The target is a VapC family toxin from a type II toxin-antitoxin system of Saccharibacillus brassicae: MGRNFIFGRSGILIRPYQKDAGGVGLNYLFDTNAAIELSKVYKEPYENEVQSLFGKLLVQGSLVFYSVITQAEFLSGKSKVNNIDFVNYFELEEAEEFLSVTPIIAKTAGNLRDKLSTMDQPIKIKMPDALILATAITHDLVLVTADADFRFSKILGVETFIFKPAAGIEGI

The starting binder is a nanobody: EVQLVESGGGLVQAGESLRLSCAASGSISSNAPAGWYRQPPGKQREGVAAIKIDVPKGYAESVKGRFAISKANAKNTVYLQMNSLRPEDTAVYYCKVYQNGQDYWGQGTQVTVSS

The site is a largely hydrophobic, helical patch, including target Leu38, Phe54, Leu58, Phe86 and Tyr89, bordered by acidic Asp85, Glu96 and Glu97. The binder meets it mainly through CDR2. Residues are numbered sequentially along each chain, not by an antibody scheme. All structures and binding effects here are computed, not measured.

Step 1. What does p.Pro56Phe do in CDR2, where the proline rests against target Leu38, Gln51 and Phe54?

Prediction: The edit is strongly advantageous, and this variant becomes the working design. Phe56 touches target Leu38, Phe54 and Phe86, probably filling the hydrophobic patch better. The binder also shifts, gaining hydrogen bonds from its Tyr37 to the target's Val59 backbone and from its Lys96 to target Tyr17.

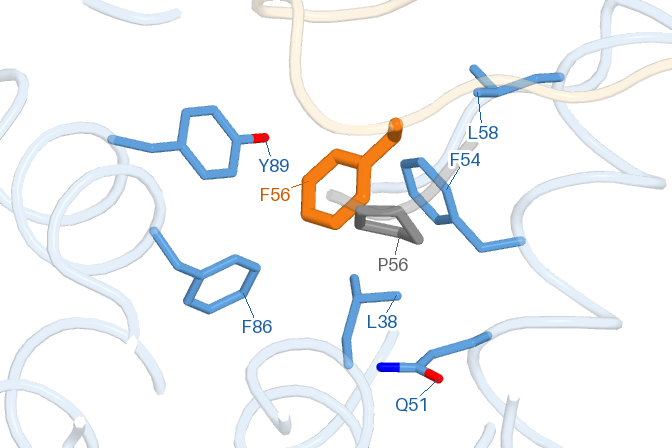
The edit p.Pro56Phe, with the old side chain gray, the new one orange, and target residues including Leu38, Phe54 and Phe86 blue. In every panel, a dashed line is a polar contact in that particular model; the text goes by what most predictions agree on, which may be fewer bonds.

Step 2. Binder Lys52 lies along target Phe54, Leu58 and Tyr89 and forms a salt bridge with Glu97, while binder Val55 touches target Asp85. How do p.Lys52Arg and p.Val55Gln fare together?

Prediction: The pair is damaging and is dropped. Arg52 keeps the salt bridge, and new hydrogen bonds reach target Tyr89 and Asp85, but lost packing against Phe54 and Leu58 may outweigh them.

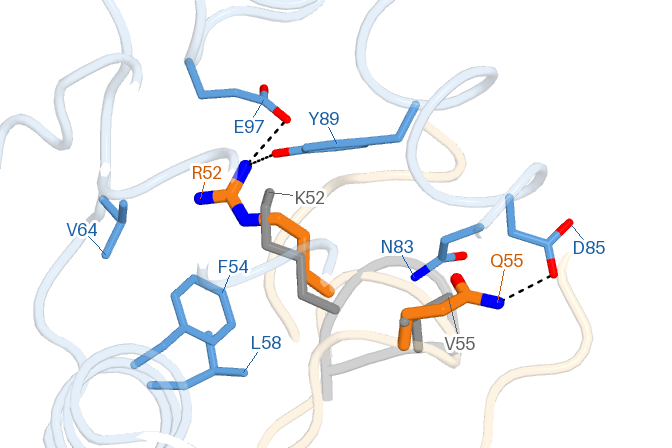
The edits p.Lys52Arg and p.Val55Gln with target Phe54, Leu58, Asp85, Tyr89 and Glu97.

Step 3. Binder Phe56 sits among target Leu38, Phe54 and Phe86, and binder Gly58 grazes target Gly55, Leu58 and Val59. What follows from p.Phe56Tyr with p.Gly58Trp?

Prediction: This is severely damaging, so neither stays. Trp58 presses against target Gly55 and Val59, the binder moves, and Tyr56 lacks the contact with target Phe86. Either the added hydroxyl or the tryptophan's bulk could be responsible.

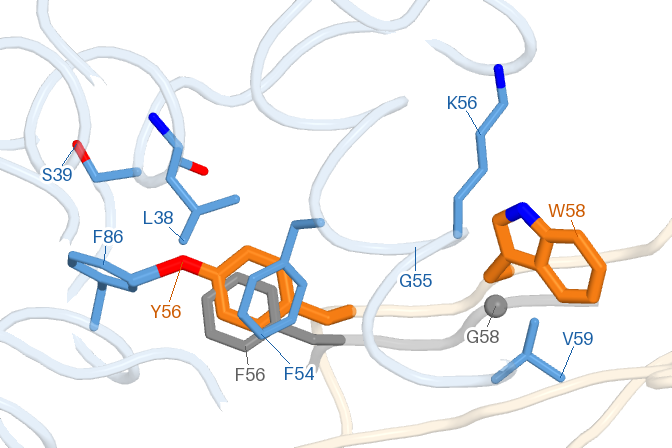
The edits p.Phe56Tyr and p.Gly58Trp with target Phe54, Gly55, Val59 and Phe86.

Step 4. What about p.Ile53Thr, where the isoleucine leans on target Tyr89?

Prediction: The edit is damaging, and Ile53 remains. Threonine makes no lasting target contact, probably being too small and polar to cover the aromatic ring.

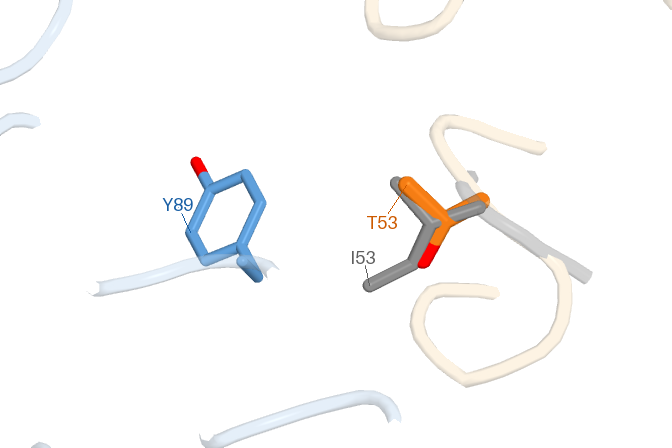
The edit p.Ile53Thr with target Tyr89.

Step 5. Binder Lys57 only brushes target Gly55 and Leu58. Does p.Lys57Ser matter?

Prediction: It is tolerated, with no clear change, and is not adopted. Serine makes the same light contacts. The bond from binder Lys96 to target Tyr17 disappears, suggesting it is dispensable.

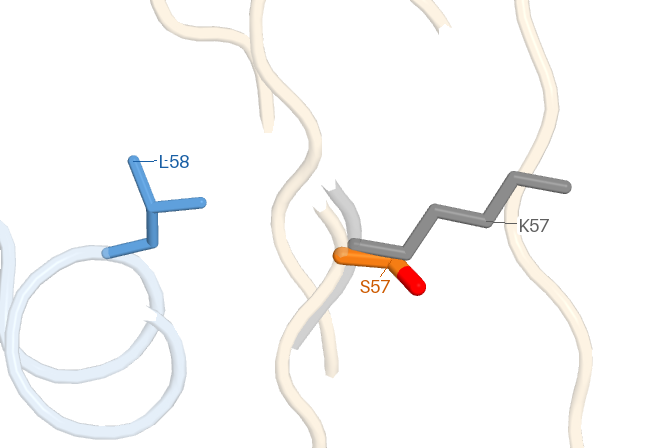
The edit p.Lys57Ser with target Leu58.

Step 6. In CDR3, Asn100 makes a backbone hydrogen bond to target Glu96. What happens with p.Asn100Pro?

Prediction: Proline is damaging and is set aside. It touches target Glu96 without that bond, plausibly because it has no backbone NH to donate. The binder also shifts, and its Asn31 loses a hydrogen bond to target Glu97.

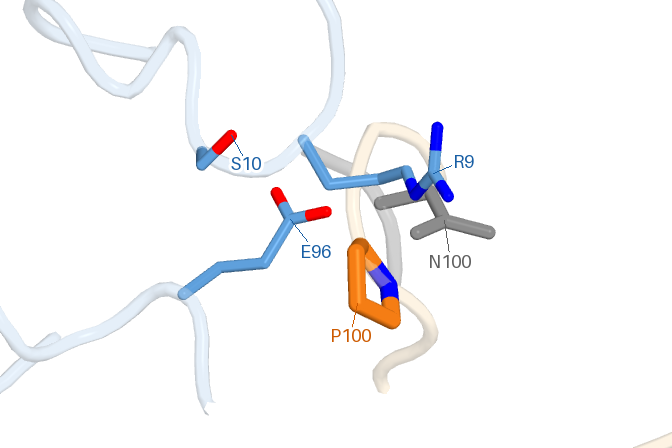
The edit p.Asn100Pro with target Arg9, Ser10 and Glu96.

Step 7. Binder Ala50 nestles against target Leu58 and Val59, which binder Gly58 also skims. How does the design take p.Ala50Ile plus p.Gly58Tyr?

Prediction: The combination is severely damaging and is discarded. The binder cannot be placed reliably, so there are no new contacts to interpret. Crowding against the target helix is one possibility.

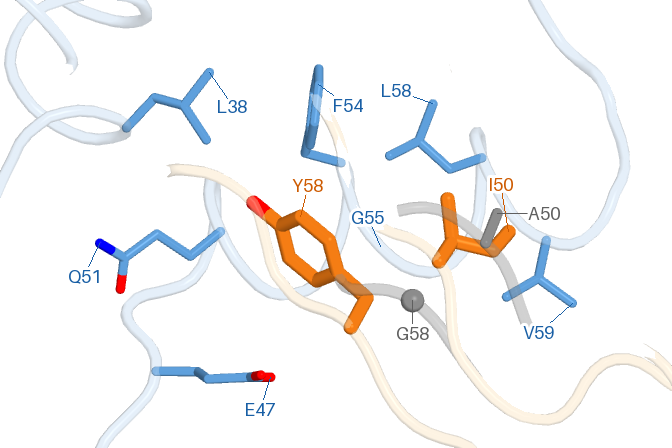
The edits p.Ala50Ile and p.Gly58Tyr with target Gly55, Leu58 and Val59.

Step 8. In CDR1, Asn31 touches target Leu92 and hydrogen-bonds to Glu97. What does p.Asn31Phe bring?

Prediction: It is tolerated without a gain, so Asn31 stays. The ring lies against target Asn88, Tyr89 and Leu92, perhaps offsetting lost hydrogen bonds, including those to Glu96 and Glu97.

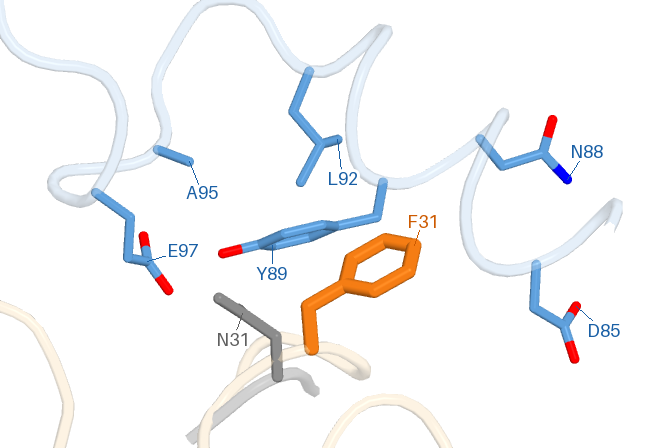
The edit p.Asn31Phe with target Asn88, Tyr89, Leu92 and Glu97.

Step 9. Binder Tyr59 just reaches target Val59, and binder Lys96 hydrogen-bonds to target Tyr17. What comes of p.Tyr59Gln with p.Lys96Val?

Prediction: Together they are severely damaging, and both are dropped. No trustworthy arrangement of the complex emerges. The modest old contacts do not explain so large a loss.

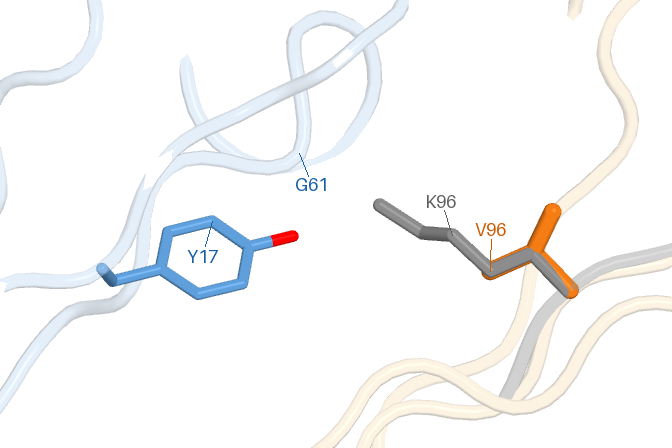
The edit p.Lys96Val, overlaid on the earlier design's pose, with target Tyr17 and Gly61.

Step 10. Binder Val55 touches target Asp85, and the backbone of binder Asn100 bonds to target Glu96. Where do p.Val55Ile and p.Asn100Arg lead?

Prediction: The pair is advantageous and joins the working design. Both contacts persist, so they alone do not explain the gain. Arginine may complement the acidic loop, or isoleucine may bury more surface, but neither edit is tested alone.

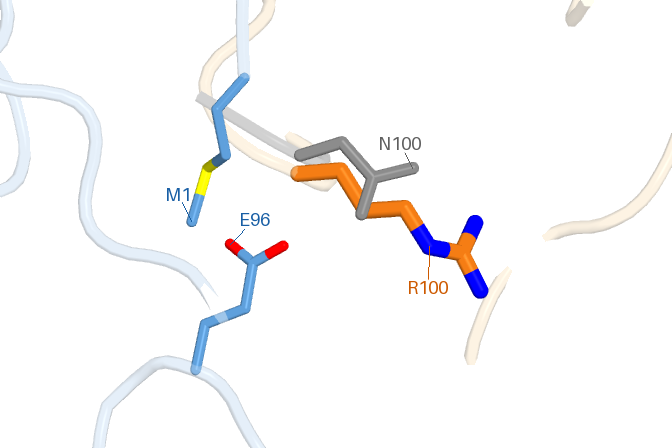
The edit p.Asn100Arg with target Met1 and Glu96.

Step 11. With binder Ile55 now against target Asp85, what does p.Ile55Leu change?

Prediction: The swap is tolerated and roughly neutral, leaving Ile55 in place. Leucine reaches target Phe86 as well as Asp85, but the two similar side chains seem to serve equally well.

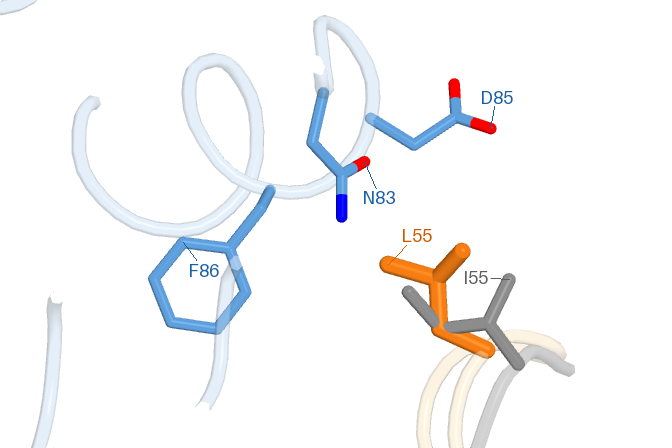
The edit p.Ile55Leu with target Asn83, Asp85 and Phe86.

Step 12. Binder Asn31 still touches target Leu92 and bonds to Glu97. How does p.Asn31Lys compare?

Prediction: Lysine is damaging and is not kept. Despite its complementary charge, it loses the bond to target Glu97 and retains only Leu92. Unlike phenylalanine, it adds no packing that might compensate.

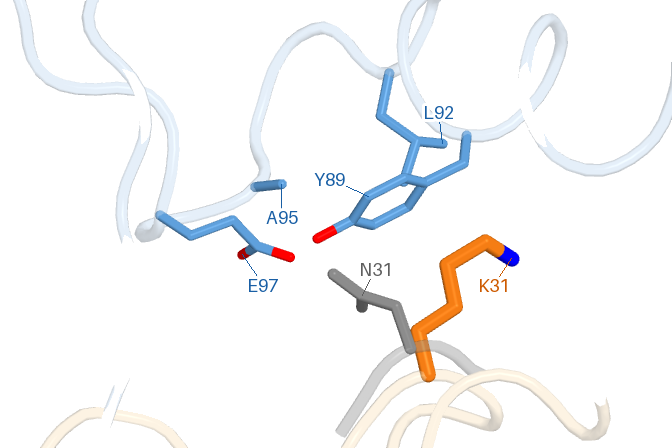
The edit p.Asn31Lys with target Tyr89, Leu92 and Glu97.

Step 13. Binder Ile51 has no consistent target contact. What is the effect of p.Ile51Val?

Prediction: The edit is tolerated, making little difference, and the working design stands. Valine only grazes target Leu58, suggesting a minor role at the interface.

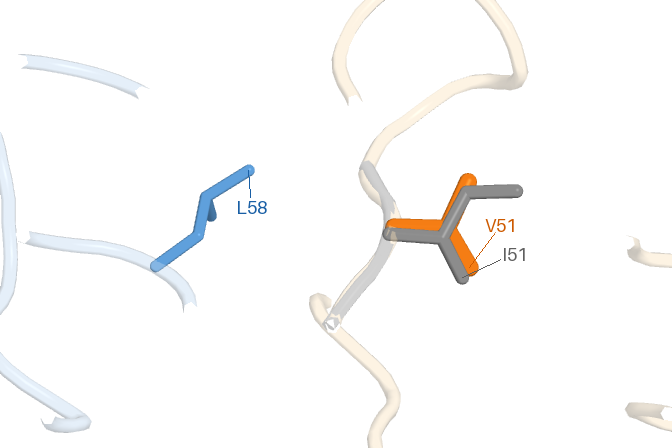
The edit p.Ile51Val with target Leu58.

Step 14. In CDR3, Gly101 lightly touches target Arg3 and Glu96. What if p.Gly101Gln adds a side chain?

Prediction: Glutamine is tolerated but no better, so glycine stays. It merely brushes target Ile14 and Glu96, probably remaining largely exposed to solvent.

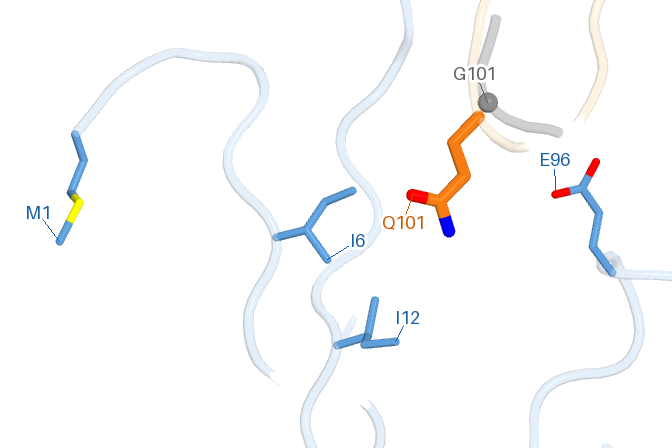
The edit p.Gly101Gln with target Ile6, Ile12 and Glu96.

Step 15. Pro33 in CDR1 skims target Leu58, and binder Ile53 rests on target Tyr89. How do p.Pro33Ile and p.Ile53Leu perform?

Prediction: They are advantageous together, and both are kept. Ile33 settles against target Leu58, while Leu53 maintains contact with target Tyr89. Binder Gly101 gains a backbone hydrogen bond to target Glu96, although binder Tyr37 loses its bond to target Val59. Fuller hydrophobic packing may help, but the credit cannot be divided.

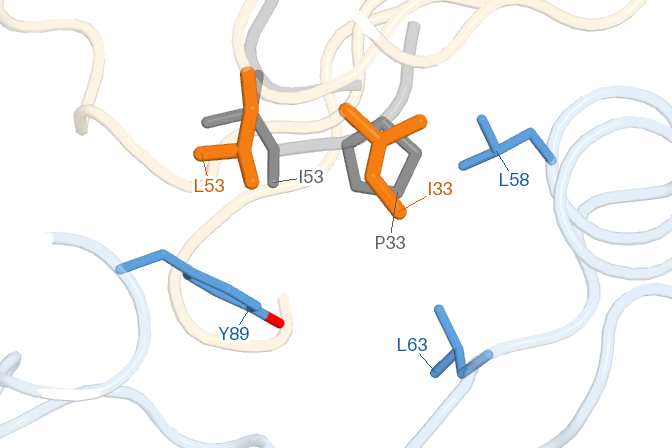
The edits p.Pro33Ile and p.Ile53Leu with target Leu58, Leu63 and Tyr89.

The best design overall combines p.Pro33Ile, p.Ile53Leu, p.Val55Ile, p.Pro56Phe and p.Asn100Arg, a set predicted to be strongly advantageous over the start: EVQLVESGGGLVQAGESLRLSCAASGSISSNAIAGWYRQPPGKQREGVAAIKLDIFKGYAESVKGRFAISKANAKNTVYLQMNSLRPEDTAVYYCKVYQRGQDYWGQGTQVTVSS

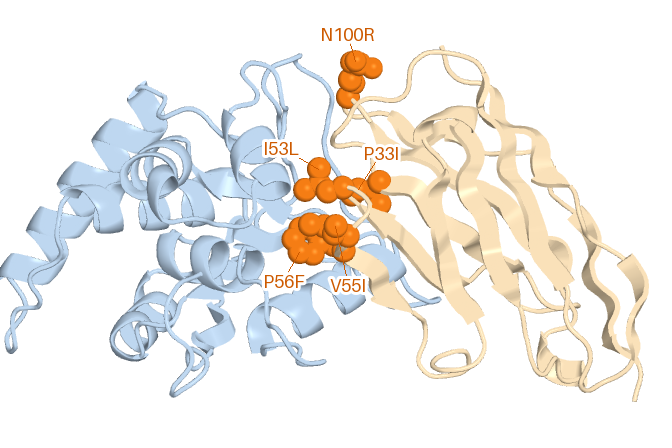
The final complex, with the target pale blue, the binder pale orange and side chains that differ from the start as orange spheres.

For this target, the predictions favor hydrophobic coverage of the helical patch. Binder Phe56, against target Leu38, Phe54 and Phe86, has the clearest support. Aliphatic side chains at binder positions 33 and 53 suit target Leu58 and Tyr89, and either isoleucine or leucine fits binder position 55. Binder Lys52 supplies both packing and a salt bridge.

At the acidic edge, the predictions favor CDR3 backbone hydrogen bonds from positions 100 and 101 to target Glu96. Binder position 31 can either bond to target Glu97 or offer aromatic packing instead.

They argue against threonine at binder position 53, lysine at 31 and proline at 100. On evidence from paired edits only, they also discourage enlarging the binder's Ala50 or Gly58, putting tyrosine at 56, combining Arg52 with Gln55, and replacing Tyr59 and Lys96 together.